Student: How should a nanobody grip a surface crowded with arginines and offering few hydrophobic side chains? That is the problem at this site on a helix-turn-helix transcriptional regulator from Actinomycetes.

The target sequence is: MTENTTDAGAPARDRGVYGISVAAELSGIPVQSLRLYERHGLVTPSRSDGGTRRYSADDLARLQRISALVDAGVNLAGIARILSLEDHNTALSTANSHLRSTNRDLRGAAKRSSTRKKSDG

The starting nanobody is: QVQLVESGGGLVQAGGSLRLSCAASGSISGIYEMGWYRQAPGKQREVVATSISERVTYYADSVKGRFTISRDNDKNTVDLQMNNLKPEDTADYYCRAEEDSDSAVEIPYWGQGTQVTVSS

Computed backbone of the complex, before any changes:
Amino acid sequence: MTENTTDAGAPARDRGVYGISVAAELSGIPVQSLRLYERHGLVTPSRSDGGTRRYSADDLARLQRISALVDAGVNLAGIARILSLEDHNTALSTANSHLRSTNRDLRGAAKRSSTRKKSDG
Amino acid sequence: QVQLVESGGGLVQAGGSLRLSCAASGSISGIYEMGWYRQAPGKQREVVATSISERVTYYADSVKGRFTISRDNDKNTVDLQMNNLKPEDTADYYCRAEEDSDSAVEIPYWGQGTQVTVSS
């Protein structure tokens, strides 16, 4: 039995838990920059019952991607484009890996079927 | 001070449509975010849709494709067009506005709410 930590104590990576002050400390990005990035659609934290921003672990990872691009001299419009392209590339890579695995399984089944027929003949 | 007044709630059949409107008055020059939250009986308040800037909107997953938020800066209103309504959309709907700030302090303004009831 492989132990999977269904982790009641640690939040899912997409669950918003960090307030904007904590997100700023953890990311090293000033609050005013976090608000600027949100206004440009680069990060979209979830909201509490009172409407307070709640950043997730995935949001913090995205903020690091944004920060790296800012450091590289990319303006905010370019960053939005690059993040979108990176997200699409990741989705395509994941789909491709799944299809490759499926093809290996189908080729294995076809090979076993083909080998069995040759033995009989 | 910012005052928010909602209108447009009511009773509607499942599959129907309603349009909510929220008008802001008072010291509105610093208001950047305007949006809609809802609270069903016995449930926590949740975001429905919010206009974070002129071009950036957020929608809860449960309403994407059915609800559309729009903002009219000339009238200082934010509207929520609700299509293909379901009984689970039944709730009190609240307008929320937030002032722009360069600090971590968030100062929200809330309307009094408008009731939406979707009958099956």

Tutor: Arginine can pair with carboxylates, donate hydrogen bonds and offer its long side chain for packing. Every effect here rests on a model's assessment of a predicted interface, so structures and outcomes are computed, not measured. Each trial edits the best design so far, called the template. Numbering is sequential along each chain, without an antibody scheme.

Student: What comes of changing the binder's Asp102 to Leu, in CDR3?

Tutor: The edit is predicted to be advantageous and enters the template. The aspartate only grazes target Val31 and Gln32, and leucine only grazes Gln32, so the contacts do not explain the gain. One possibility is that it helps to shed a charge with no partner nearby.

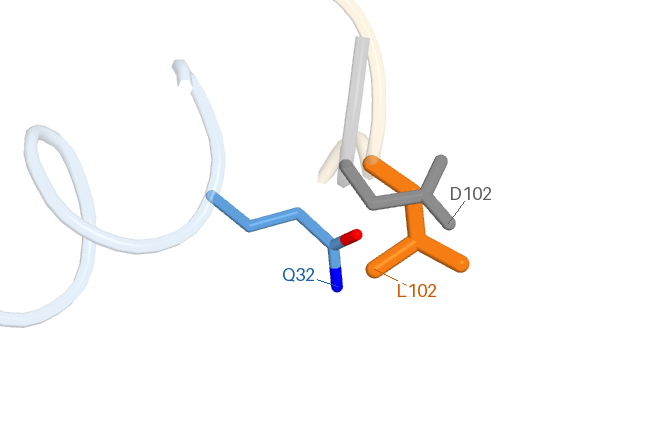
Asp102 to Leu beside target Gln32, with the old side chain gray, the new one orange and the target blue. Throughout, dashed lines are the polar contacts of just the one model drawn; the text follows the consensus of the predictions, so the two can differ.

Student: What about Ser101 to Tyr and Ser103 to Val, on either side of it?

Tutor: That pair is predicted to be damaging, so both serines stay. Tyr101 rests against target Arg35, which the serine only brushes in this template, while Val103 makes little contact. Binder Glu106 also loses its packing against target Thr52. Bulkier residues may shift the loop, though neither edit can be blamed alone.

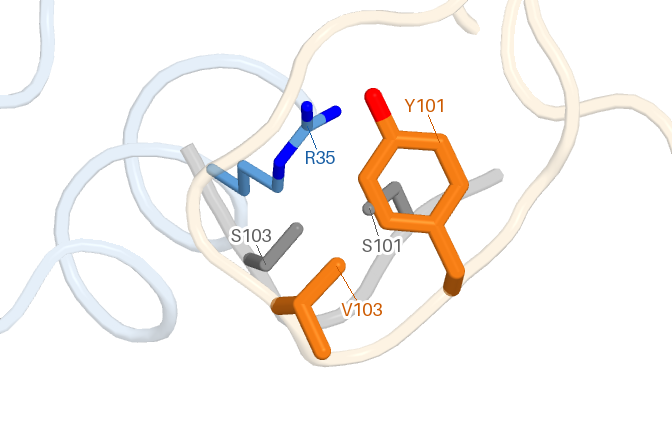
Ser101 to Tyr and Ser103 to Val, with target Arg35.

Student: And Ser53 to Leu in CDR2, with Val105 to Pro in CDR3?

Tutor: The prediction is damaging, and the template stands. Binder Ser53 lies against target Arg39 and hydrogen-bonds to its backbone, whereas leucine has no hydroxyl and hardly reaches it. Proline, like valine, only skims target Arg35. Binder Tyr32 gains a hydrogen bond to target Glu38, but binder Val56 leaves target His40 and Gly41, and the Glu106 contact with target Thr52 goes too.

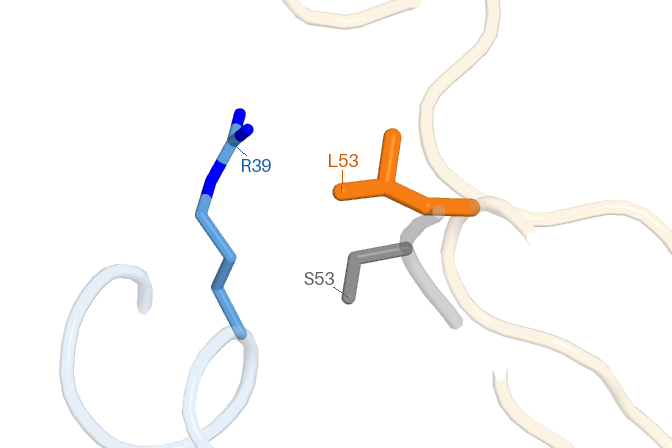
Ser53 to Leu, with target Arg39.

Student: How does Ile52 to Ser in CDR2 fare alongside Val105 to Phe?

Tutor: It is predicted to be severely damaging, and neither edit is kept. In the template, Ile52 sits against target Glu38. The variant cannot be placed reliably on the target, so there are no new contacts to interpret. Lost hydrophobic packing at 52, added bulk at 105, or both could be responsible.

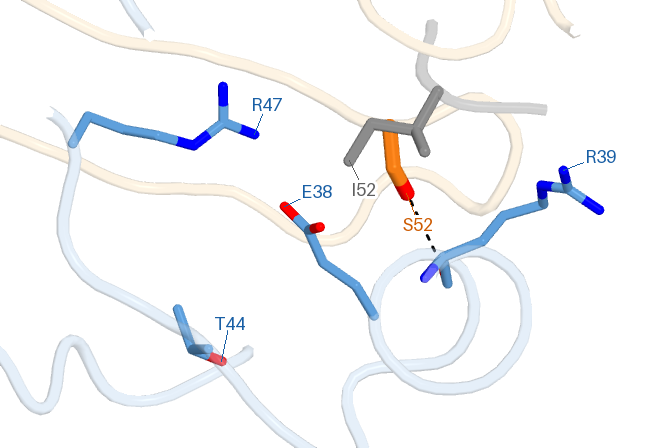
Ile52 to Ser, with target Glu38, Arg39, Thr44 and Arg47.

Student: Back in CDR3, what does Leu102 to Tyr do?

Tutor: It is predicted to be tolerated, with no real change, so leucine remains. The ring lies against target Gln32, which leucine scarcely meets. Among other shifts, binder Val47 gains a backbone hydrogen bond with target Asp49, while binder Arg96 loses one to target Gly51. The gains and losses may cancel.

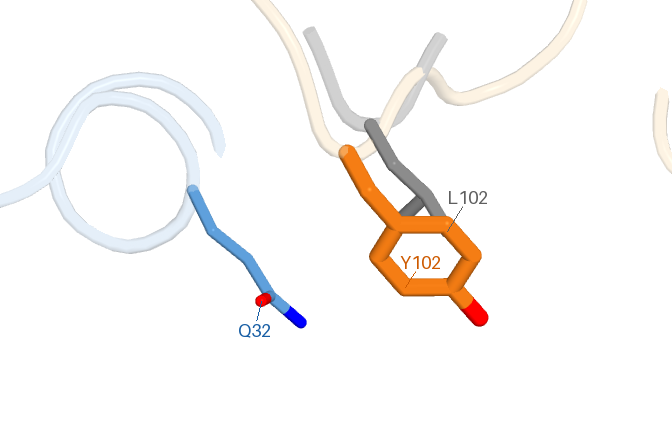
Leu102 to Tyr, with target Gln32.

Student: Suppose the edits are Tyr32 to Phe in CDR1 and Tyr58 to Asn in CDR2?

Tutor: Together they are predicted to be advantageous, and both join the template. Phe32 covers target Glu38 as well as the Arg39 that tyrosine contacts. Asn58 keeps the packing against target Thr44 and adds a hydrogen bond, a natural match between a short amide and a polar residue. Binder Ala104 also settles against target Val31. In exchange, binder Glu33 loses its salt bridge to target Arg53, and binder Ser53 lets go of target Arg39. This trial cannot divide the credit.

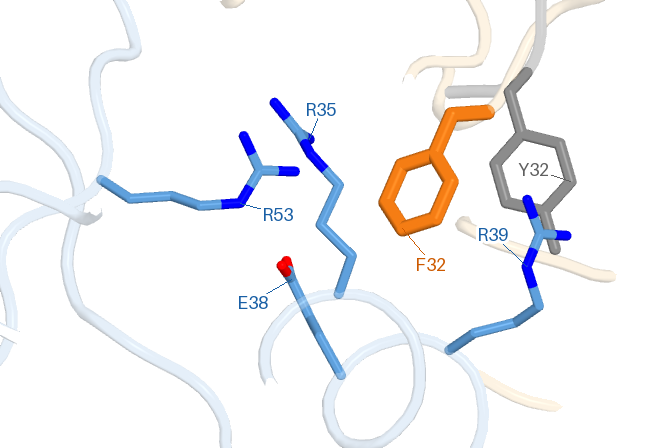
Tyr32 to Phe, with target Arg35, Glu38, Arg39 and Arg53.

Student: What of Leu102 to Val with Val105 to Ile?

Tutor: These are predicted to be tolerated, about level with the template, which is retained. The shorter Val102 gives up close contact with target Gln32. Position 105 now hydrogen-bonds to target Arg35 through its backbone, which valine and isoleucine both supply.

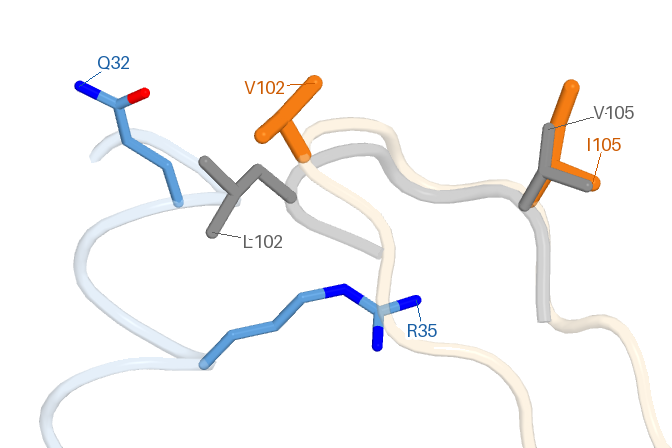
Leu102 to Val and Val105 to Ile, with target Gln32 and Arg35.

Student: And Asp100 to Trp with Val105 to Tyr, both in CDR3?

Tutor: The combination is predicted to be damaging and is dropped. Tryptophan leans on target Arg35 but cannot replace the salt bridge between Asp100 and target Arg39. Tyr105 loses the backbone hydrogen bond to Arg35, and binder Ala104 parts from target Val31. Aromatic bulk seems a poor exchange for these polar contacts.

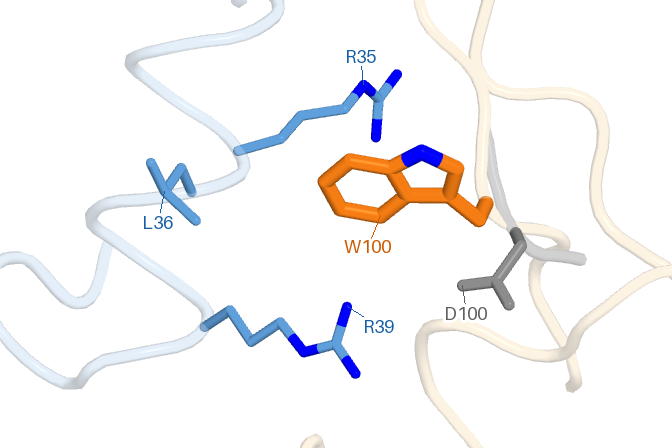
Asp100 to Trp, with target Arg35, Leu36 and Arg39.

Student: What happens with Arg96 to Tyr and Ser101 to Gly, in the same loop?

Tutor: A damaging effect is predicted, so the template holds. Tyr96 replaces a like-charge encounter with target Arg47 by a hydrogen bond, but gives up arginine's contacts with target Gly51. Meanwhile, binder positions 101, 103 and 105 all lose their backbone hydrogen bonds to target Arg35, although binder Glu99 gains one. Glycine may loosen the loop, or Arg96 may help to position it.

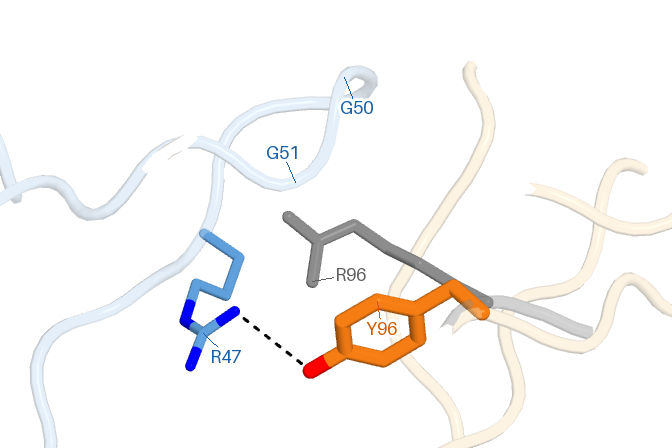
Arg96 to Tyr, with target Arg47, Gly50 and Gly51.

Student: How about Gly30 to Asn in CDR1 and Pro108 to Gly in CDR3?

Tutor: This pair is predicted to be advantageous and is carried forward. Neither position has a lasting target contact, before or after. Elsewhere, binder Tyr37 gains packing against target Arg47, binder Arg45 hydrogen-bonds to the backbone of target Asp49, and binder Glu106 nestles against target Arg53. Glycine and proline strongly affect backbone freedom, so the effect may be indirect, through how the nanobody is seated.

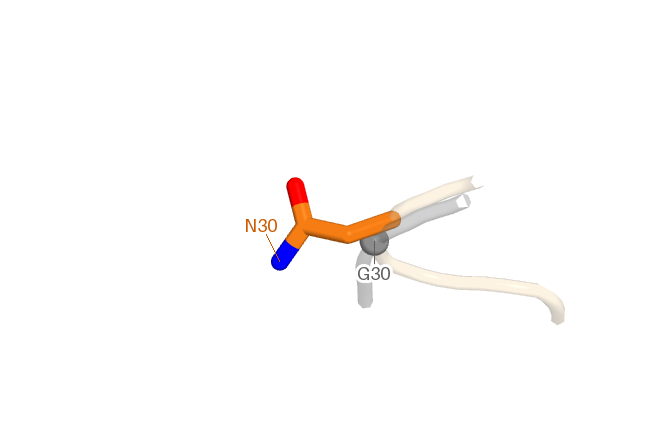
Gly30 to Asn, with no target residue near enough to draw.

Student: What does Leu102 to Ser do on this template?

Tutor: It is predicted to be tolerated, making little difference, and is not adopted. Leucine's packing against target Gln32 gives way to glancing contacts with Val31, Gln32 and Arg35. Since serine, tyrosine and valine all roughly match leucine, the earlier gain probably comes from removing aspartate.

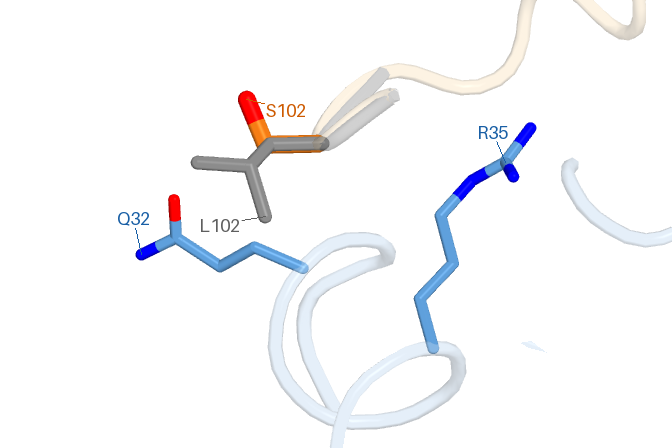
Leu102 to Ser, with target Gln32 and Arg35.

Student: And Phe32 to Gln?

Tutor: Glutamine is predicted to be tolerated, with no net gain, so Phe32 stays. The ring's packing against target Glu38 and Arg39 disappears, but binder Glu33 regains its salt bridge to target Arg53 and binder Val56 meets target His40. Those contacts may compensate.

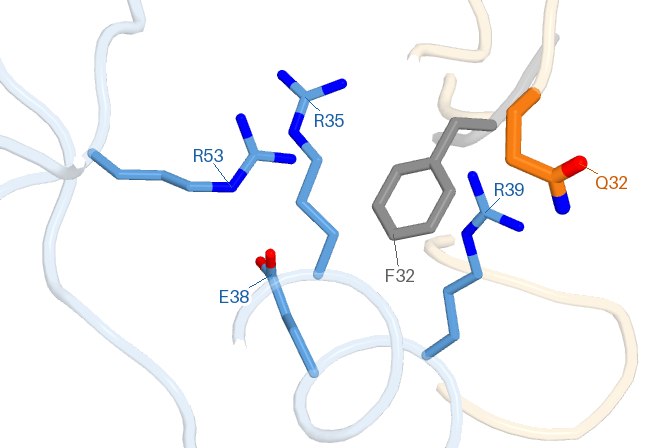
Phe32 to Gln, with target Arg35, Glu38, Arg39 and Arg53.

Student: What if Phe32 to Tyr comes with Glu106 to Asp in CDR3?

Tutor: The pair is predicted to be tolerated, an even result that leaves the template alone. Though shorter, Asp106 preserves the packing against target Thr52 and Arg53, along with the salt bridge to Arg53 and the hydrogen bond to its backbone. Tyr32 hydrogen-bonds to target Glu38 and the Arg35 backbone. Losses elsewhere include the salt bridge from binder Glu98 to target Arg47.

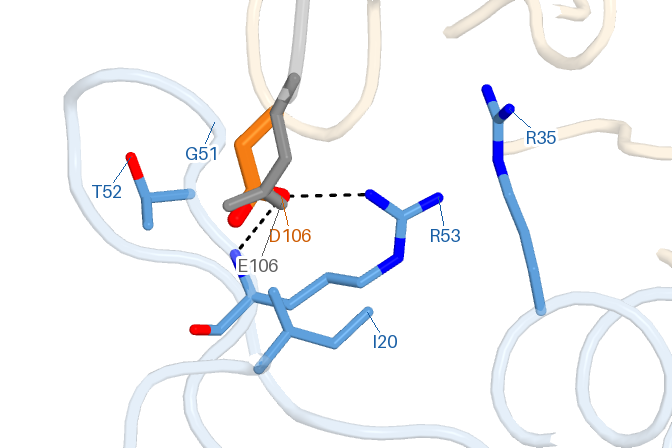
Glu106 to Asp, with target Ile20, Arg35, Gly51, Thr52 and Arg53.

Student: How do Glu33 to Asp in CDR1 and Asp100 to Asn fare?

Tutor: They are predicted to be tolerated, essentially neutral, and are not kept. Asp33 still pairs with target Arg47 and still sits near the like charge of target Glu38. Asn100 turns the salt bridge with target Arg39 into a hydrogen bond, suggesting that a neutral polar partner can suffice there.

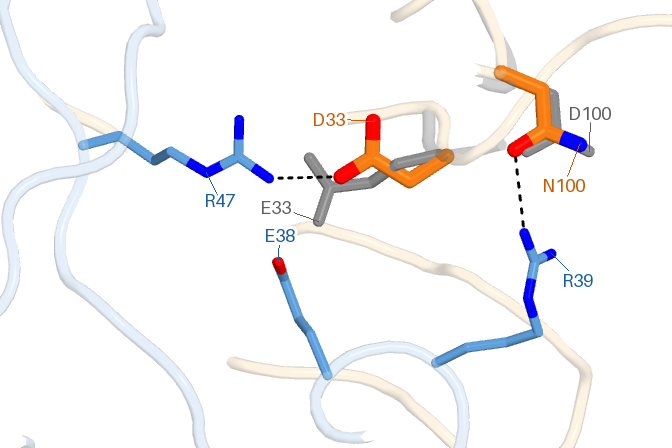
Glu33 to Asp and Asp100 to Asn, with target Glu38, Arg39 and Arg47.

Student: And Phe32 to Tyr by itself?

Tutor: That reversal is predicted to be tolerated, with no clear difference, so phenylalanine remains. Tyrosine stays against target Arg39 and trades packing against Glu38 for a hydrogen bond. This points to Asn58 as the likelier source of the earlier joint gain, although the template has changed since.

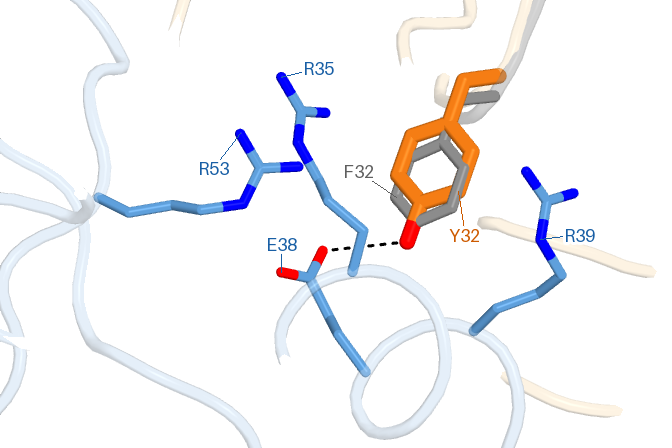
Phe32 to Tyr, with target Arg35, Glu38, Arg39 and Arg53.

Student: What about Arg96 to Tyr with Ala104 to Met, also in CDR3?

Tutor: These edits are predicted to be damaging and are set aside. Methionine reaches target Ser21 as well as Val31, but Tyr96 only skims target Arg47 and Gly51. The binder also loses the Glu98 salt bridge to target Arg47, the Leu102 packing against target Gln32 and the Ser103 backbone bond to target Arg35. Both trials containing Tyr96 fare worse, yet neither isolates it.

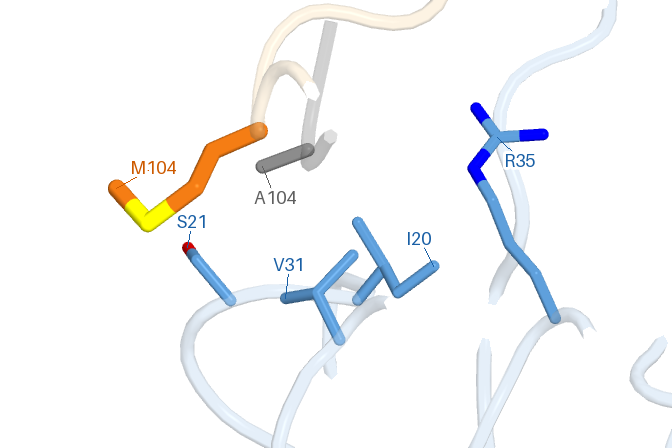
Ala104 to Met, with target Ile20, Ser21, Val31 and Arg35.

Student: Which design comes out best overall?

Tutor: The one carrying Gly30 to Asn, Tyr32 to Phe, Tyr58 to Asn, Asp102 to Leu and Pro108 to Gly. It is predicted to be far better than the start, with moderate confidence in its modelled interface.

Its sequence is: QVQLVESGGGLVQAGGSLRLSCAASGSISNIFEMGWYRQAPGKQREVVATSISERVTNYADSVKGRFTISRDNDKNTVDLQMNNLKPEDTADYYCRAEEDSLSAVEIGYWGQGTQVTVSS

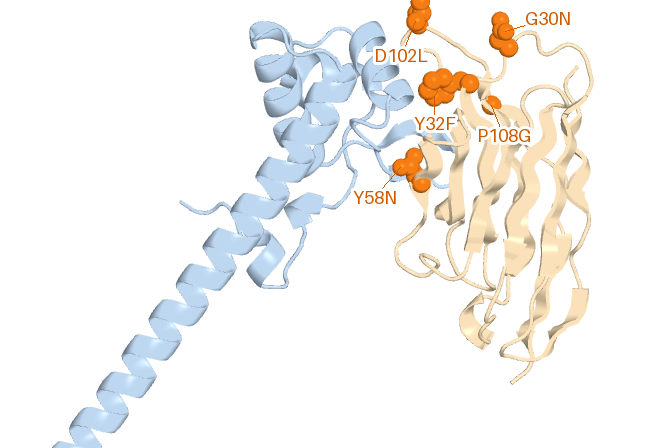
The final complex, with the target pale blue, the binder pale orange and side chains that differ from the start as orange spheres.

Student: So what does this target want from a binder?

Tutor: The predictions favor acidic and polar partners for its arginines. Binder Glu98 pairs with target Arg35, Arg47 and Arg53. Either acid serves at binder positions 33 and 106, and Asp or Asn at 100. The CDR3 backbone at 101, 103 and 105 holds target Arg35.

Around that center, they favor hydrophobic Ile52 against target Glu38 and Arg39, a small hydrogen-bonding Asn58 at target Thr44, and compact Ala104 at target Val31. Framework Tyr37, Arg45 and Trp110 meet the target stretch from Arg47 to Gly51, while binder Asn30 and Gly108 are favored as a pair. Binder position 32 accepts Phe, Tyr or Gln, and 102 accepts varied uncharged residues.

They disfavor Asp102. On the evidence of paired edits only, they also caution against replacing binder Ile52, Ser53 or Arg96, putting glycine at 101, adding bulk at 100, 101, 103 or 104, and placing proline or an aromatic ring at 105.